Shaping an antibody against a TrmB family regulator

The binder covers a surface of helices, strands and loops, where hydrophobic side chains lie among charged ones. That surface belongs to a TrmB family transcriptional regulator from Archaeoglobi, shown here as what may be a single domain.

Target: MMSIKQMAKTMDCKSFLQCFFGLNSEDVRVYEALSMGFERIEDISKFVGKKENSVYKSLQKLMISGLAYREKKVIEGGGYYFVYKPTPKSEIAREIENVLNELCEKVKSLMRDFLDSGPRLQGLRNLQ

Starting antibody Fv: VH: QVQLVQSGAEVAKPGTSVKLSCKASGYFLLSPEIQWVKQRPGQGLEWIGTIQRKNGDTGYAQKFQGKATLTADKSSKTVYMHLSSLASEDSAVYYCARFGGGFSLSKPYWGQGTSVTVSS VL: DIVMTQSHLSMSTSLGDPVSITCKASQDVDKLLAWYQQKPGQSPRRLIYSASNRDIGVPDRFTGSGAGTDFTFTISSVQAEDLAVYYCQQLLDFPATFGGGTKLEIK

Modelled complex:
């Protein structure tokens, strides 16, 4: 179990996404490819060195987590294909900051409950 | 605090249509896709479709093609579901949701549900 | 579409006893599976994500296991407040289909 201090000292961008979104290292590499401008499964697959099916699974995880989205591209004459784009890093950072603020408020509440907990009053015991 | 707030109950006649709304409040930026789910009384959950709030792109389960139409207002964080040609089998509670993909930071959020009653 | 099958429509158990609910996918969904609890008159609540991970605030008695096509949701010691319908849902591909639900009845 890693303490908050150890996590803060060793965390980088990759471990940050893994920690906060439950992603594995392959998922993070797919996100990095999107951030570099790779948009198609076949191009992402070549860049990360993984099969297209594995890349597809990572893209689904990213989209469900809100870290990626896809756009339908209509082909002249009919048909379509998808391109994948990363959620802007500023939006991700803002959401993480909001969640961290909520966590802080929860911890403060738990600390107040701890401080308010004490020996039971003798009167309360007598009321039973 | 993230919430999905849905419009109020609807009562409608067969053959008419209804438009339901789902508005996100709070910090609902990371997962722009809103999903819609149907539940008839005493029945299970049915996935209807999804809408990407940023670009309006949609996807539907085959059963709901032509029955449901999803739209989004980018500026108001509101999505809409239009149900057409209402029939008795359309009487249900309709939920909007974000399903969330991961750890506690990607929590799912469900609206409170909107009851639609189709009565003759 | 990926069909999710929960073989039991209902299960009856006694307080304190364990119960397991199964879910089968028509194709490999990896670990992209969630379990939901729905109490009467309420919206569904996710208990388990990624097949085996509990959401924050979900009691330890709720566990999930499995990968691929076969998944199990277990309540180790059933409590009175566990009266609900339980659904699995796959999140690999759209439509993001649900199982038919399993109603837990408490004797």
């Amino acid at each position: 179990m890693m303490s908050i201090k150890q996590m803060a000292k060793t965390m980088d961008c990759k471990s940050f996404l893994q920690c906060f979104f439950g992603l594995n290292s392959e998922d993070v590499r797919v996100y990095e490819a999107l951030s570099m401008g790779f948009e198609r499964i076949e191009d992402i697959s070549k860049f990360v060195g993984k099969k297209e099916n594995s890349v597809y699974k990572s893209l689904q995880k990213l989209m469900i987590s809100g870290l990626a989205y896809r756009e339908k591209k209509v082909i002249e004459g009919g048909g379509y294909y998808f391109v994948y784009k990363p959620t802007p890093k500023s939006e991700i950072a803002r959401e993480i900051e909001n969640v961290l603020n909520e966590l802080c408020e929860k911890v403060k509440s738990l600390m107040r409950d701890f401080l308010d907990s004490g020996p039971r009053l003798q009167g309360l015991r007598n009321l039973q | 605090q993230v919430q999905l707030v849905q419009s109020g109950a609807e009562v409608a006649k067969p053959g008419t249509s209804v438009k339901l709304s789902c508005k996100a409040s709070g910090y609902f930026l990371l997962s722009p896709e809103i999903q819609w789910v149907k539940q008839r009384p005493g029945q299970g959950l049915e996935w209807i479709g999804t809408i990407q709030r940023k670009n309006g792109d949609t996807g539907y389960a085959q059963k709901f093609q032509g029955k449901a139409t999803l739209t989004a207002d980018k500026s108001s964080k509101t999505v809409y579901m239009h149900l057409s040609s209402l029939a008795s089998e359309d009487s249900a509670v309709y939920y909007c949701a974000r399903f969330g993909g991961g750890f506690s930071l990607s929590k799912p959020y469900w609206g409170q549900g909107t009851s639609v009653t189709v009565s003759s | 579409d990926i069909v999710m099958t929960q073989s039991h429509l209902s299960m009856s158990t006694s307080l304190g006893d364990p119960v397991s609910i199964t879910c089968k996918a028509s194709q490999d969904v990896d670990k992209l599976l969630a379990w939901y609890q729905q109490k009467p008159g309420q919206s569904p609540r996710r208990l388990i994500y990624s097949a085996s991970n509990r959401d924050i605030g979900v009691p330890d008695r709720f566990t999930g296991s499995g990968a691929g096509t076969d998944f199990t949701f277990t309540i180790s010691s059933v409590q009175a407040e566990d009266l609900a319908v339980y659904y699995c849902q796959q999140l690999l591909d759209f439509p993001a289909t649900f199982g038919g639900g399993t109603k837990l009845e408490i004797k």

Every structure and binding effect described here is computed, not measured. Binder residues are labelled VH or VL and numbered sequentially along each chain; unlabelled residues are the target's. Each design is made from, and compared with, the best so far, called the parent.

Design 1. What does VH L105F, in CDR-H3, do to binding? Result: Predicted binding is about unchanged. The leucine rests against V99, but the phenylalanine design has no reliable placement on the target, so the ring's fit is uncertain. The parent stays.

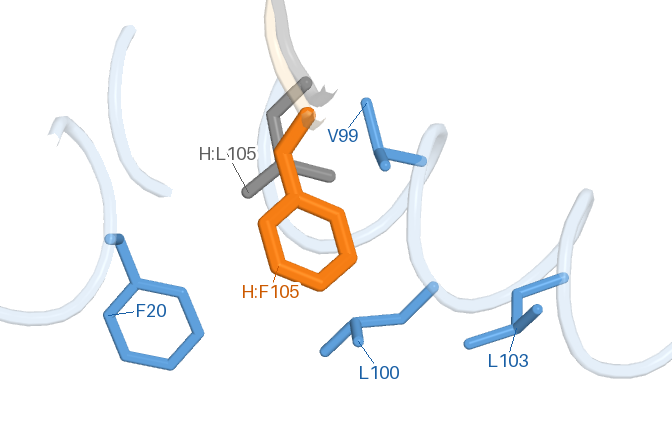
VH L105F beside F20, V99, L100 and L103, with the old side chain gray, the new one orange and target residues blue. Here and below, any dashes link polar atoms that lie close in one sampled model; the discussion ignores those that don't recur across predictions.

Design 2. How does VH G100V, also in CDR-H3, fare? Result: It is a poorer predicted binder and is dropped. The glycine only grazes I64, and with valine the complex cannot be modelled confidently. A branched side chain may crowd the loop or restrict a bend that glycine allows.

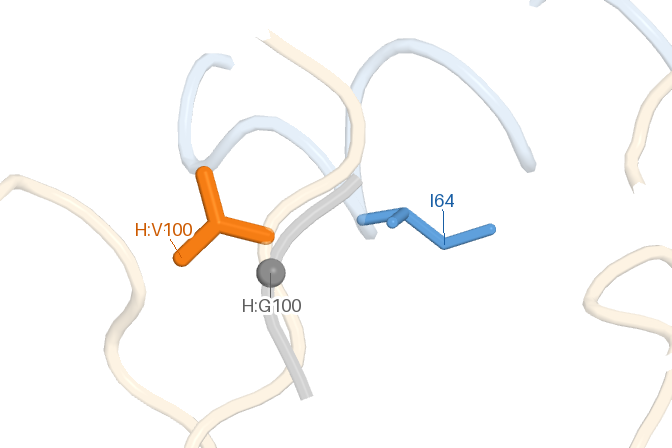
VH G100V near I64.

Design 3. What happens when VH K54I in CDR-H2 is paired with VH G101W in CDR-H3? Result: Predicted binding is stronger, and this becomes the parent. Position 54 trades a salt bridge with E91 for contact with Y69. Position 101 trades a backbone hydrogen bond with I64 for a large ring against K61 and I64. Elsewhere, VH N55 and VH L105 gain hydrogen bonds to the backbones of R70 and F20, VH S106 nestles against S65, and VH L30 leaves I92. Burying more nonpolar surface plausibly helps, but neither replacement can be credited alone.

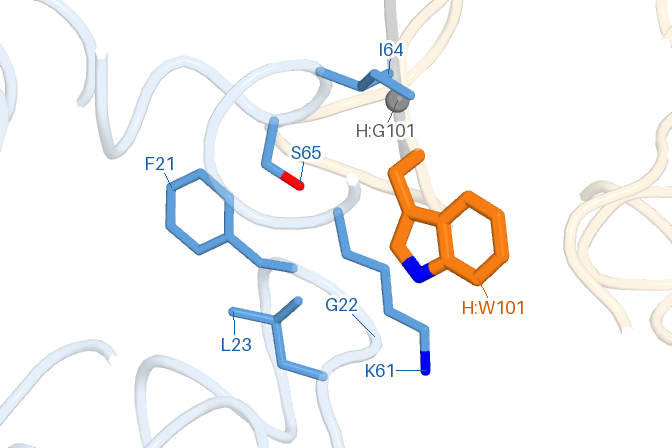
VH G101W among F21, G22, L23, K61, I64 and S65.

Design 4. What of VH F28Y in CDR-H1 together with VH S104A in CDR-H3? Result: The predicted effect is neutral, and neither is kept. The ring at 28 moves from E95 to N98, alanine touches F20 as serine did, and VH Q52 adds contact with R70. Adding one hydroxyl and removing another seems mostly to rearrange contacts.

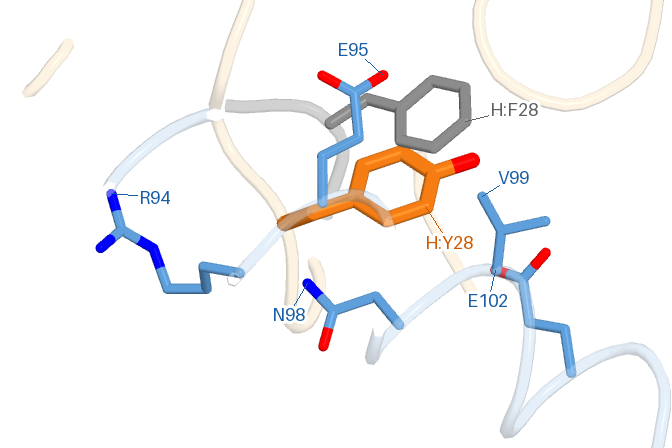
VH F28Y near R94, E95, N98, V99 and E102.

Design 5. How does VH N55R in CDR-H2 compare? Result: Predicted binding is far weaker, so asparagine stays. It hydrogen-bonds to the backbone of R70, whereas the arginine design finds no dependable binding position. A long, positive side chain may miss that bond and be repelled by R70.

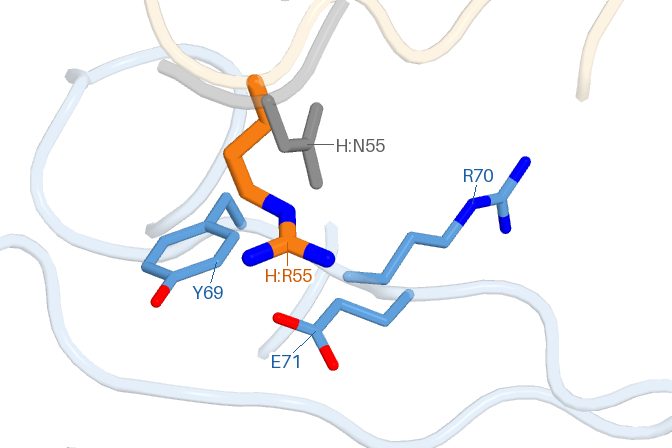
VH N55R, laid onto the parent's pose, near Y69, R70 and E71.

Design 6. Does VH Y27W in CDR-H1 make a difference? Result: It is an equivalent predicted binder and is set aside. Tryptophan keeps the tyrosine's contact with N98 and reaches E102, forming a hydrogen bond there, while the VH L29 backbone bonds to E95. Such bonds may add little if water serves those glutamates equally well.

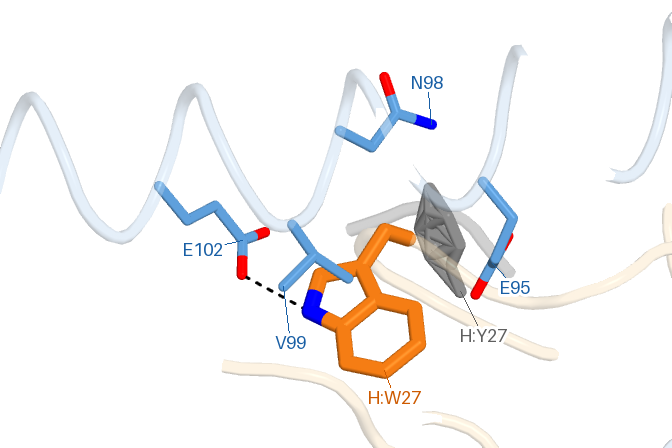
VH Y27W alongside E95, N98, V99 and E102.

Design 7. What does VH L105I do in CDR-H3? Result: Predicted binding holds level, and leucine is retained. Both isomers lie against F20, F21, I96 and V99, which suggests that this hydrophobic patch accepts either shape. The backbone bond to F20 and the VH S104 contact with it disappear, while the VH V2 backbone bonds to E102.

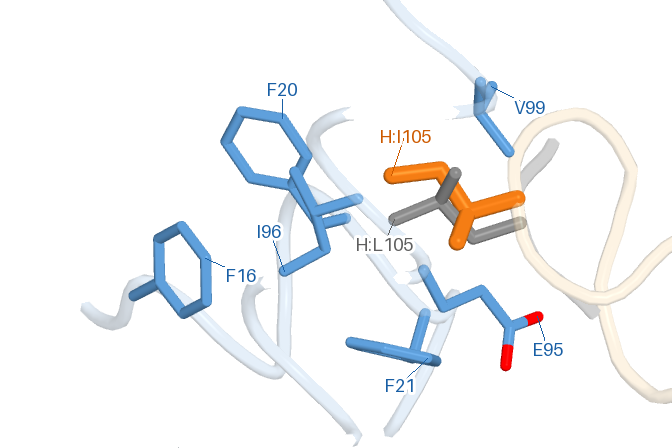
VH L105I with F16, F20, F21, E95, I96 and V99.

Design 8. What follows from VH Q52T in CDR-H2? Result: The predicted effect is negligible, leaving the parent in place. The shorter threonine still touches Y69, now joined by VH P32, but positions 52 and VH 55 both lose their hydrogen bonds to the R70 backbone. Those bonds appear dispensable here, so losing one may not fully explain design 5.

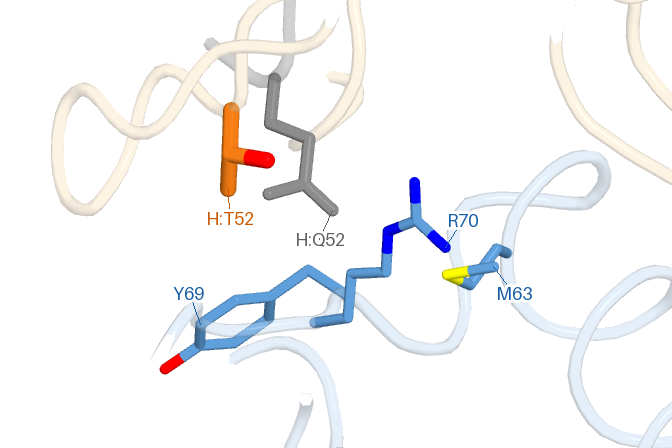
VH Q52T near M63, Y69 and R70.

Design 9. How do VH Q52L in CDR-H2 and VH W101Q in CDR-H3 fare together? Result: This is a much poorer predicted binder and is discarded. No trustworthy complex emerges. Leucine cannot make the glutamine's bond to the R70 backbone, and glutamine lacks the ring that covers K61 and I64. Design 8 makes the lost ring the likelier cause, though the replacements are not separated.

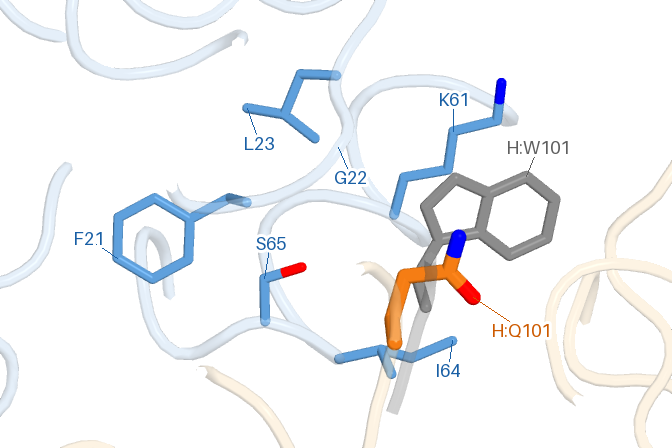
VH W101Q amid F21, G22, L23, K61, I64 and S65.

Design 10. What about VH W101H on its own? Result: The predicted effect is negative, so tryptophan remains. Histidine still meets K61 and I64, but its smaller, more polar ring probably buries them less well. At F20, VH F103 replaces VH S104 and the VH L105 backbone bond is lost, while VH Q1 gains contact with E102.

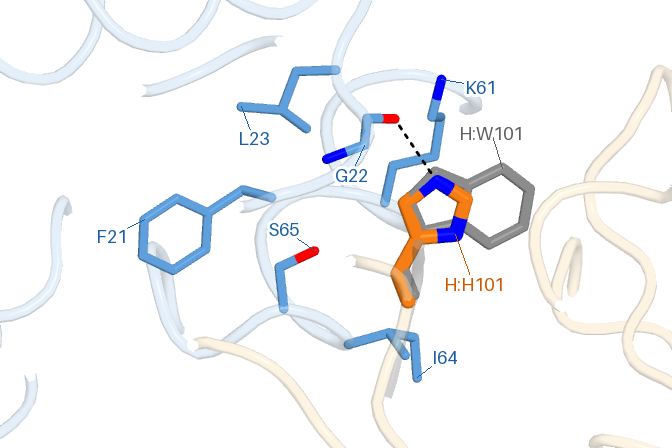
VH W101H with F21, G22, L23, K61, I64 and S65.

Design 11. What does VL F94E in CDR-L3 do? Result: It is a better predicted binder and takes over as parent. Phenylalanine hardly reaches R70, whereas glutamate forms a salt bridge with it. The charge pairing apparently outweighs losing the VH S104 contact with F20 and the VL L92 backbone bond to Q60.

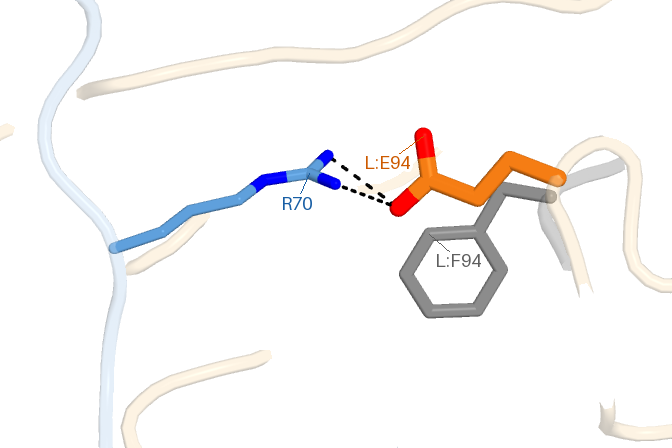
VL F94E next to R70.

Design 12. How does VL L32Y in CDR-L1 compare? Result: Predicted binding is weaker, and leucine stays. Tyrosine keeps the contact with K61, adds one with K57 and hydrogen-bonds to the K57 backbone. However, VL L92 leaves Y56 and VH L105 loses its backbone bond to F20. The bulkier ring may disturb the wider fit.

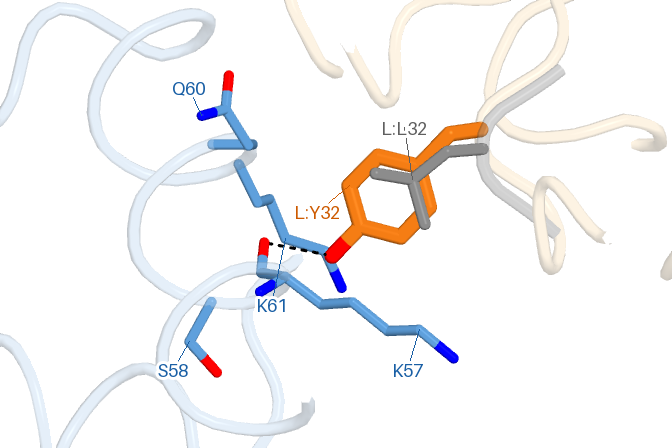
VL L32Y beside K57, S58, Q60 and K61.

Design 13. Does VH S106I in CDR-H3 alter binding? Result: The predicted effect is essentially nil, and the replacement is not kept. Serine sits against F21 and S65, while isoleucine meets E95 instead. VH Y27 bonds to the E91 backbone, VH S31 touches Y69 and bonds to T87, and VH L105 loses its backbone bond to F20. The binder seems to shift without net gain.

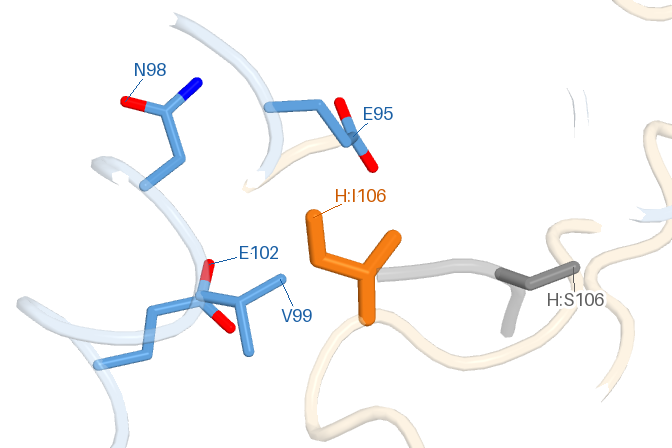
VH S106I near E95, N98, V99 and E102, with the parent laid onto the new pose.

Design 14. What happens with VL D30V in CDR-L1? Result: The predicted effect is strongly negative, so aspartate is retained. It lies against K57 and forms a salt bridge with it, which uncharged valine cannot do. The valine design has no convincing placement, suggesting that this pairing helps anchor VL.

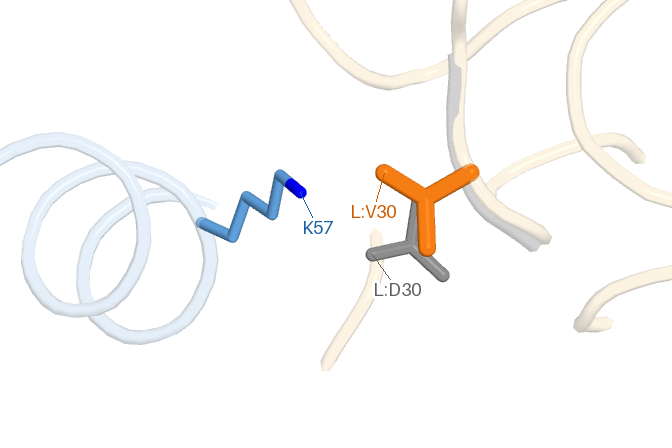
VL D30V, laid onto the parent's pose, near K57.

Design 15. What does VH E33Q in CDR-H1 do? Result: Predicted binding is stronger, and the replacement is kept. Glutamate has no consistent target contact, and glutamine only brushes M63 and R70, so contacts explain little. Removing an unpaired charge near the interface may lower the cost of shedding water.

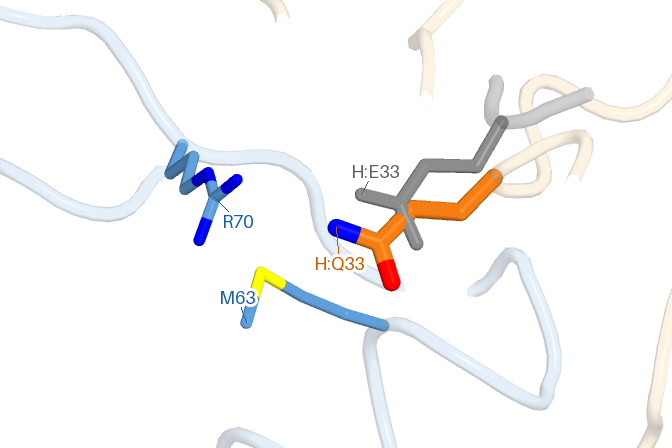
VH E33Q near M63 and R70.

The best design carries VH E33Q, VH K54I, VH G101W and VL F94E. It is a far better predicted binder than the start, with moderate confidence in its modelled interface.

Final design: VH: QVQLVQSGAEVAKPGTSVKLSCKASGYFLLSPQIQWVKQRPGQGLEWIGTIQRINGDTGYAQKFQGKATLTADKSSKTVYMHLSSLASEDSAVYYCARFGWGFSLSKPYWGQGTSVTVSS VL: DIVMTQSHLSMSTSLGDPVSITCKASQDVDKLLAWYQQKPGQSPRRLIYSASNRDIGVPDRFTGSGAGTDFTFTISSVQAEDLAVYYCQQLLDEPATFGGGTKLEIK

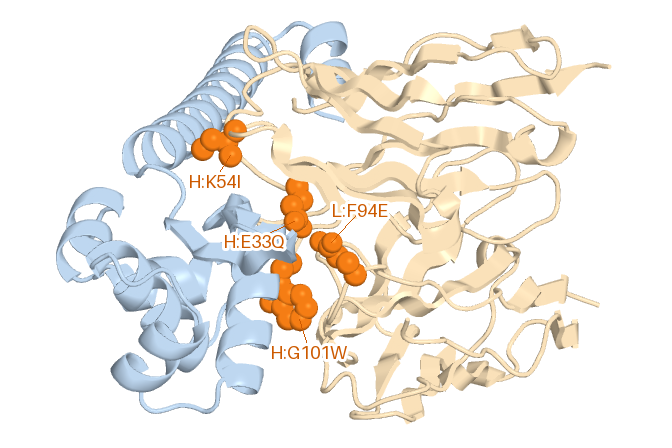
The final complex, with the target pale blue, the binder pale orange and side chains that differ from the start as orange spheres.

What does this target want? The predictions favor a large aromatic at VH 101 over K61 and I64, and acidic residues at VL 30 and VL 94 to pair with K57 and R70. They also favor neutral glutamine over glutamate at VH 33. Leucine or isoleucine at VH 105 suits the patch of F20, F21 and V99. Isoleucine at VH 54 lies against Y69, though its own contribution is untested.

The predictions argue against valine at VH 100 or VL 30, arginine at VH 55, tyrosine at VL 32 and a smaller, more polar residue at VH 101. Extra contacts along the helix from E95 to E102 bring no clear predicted gain.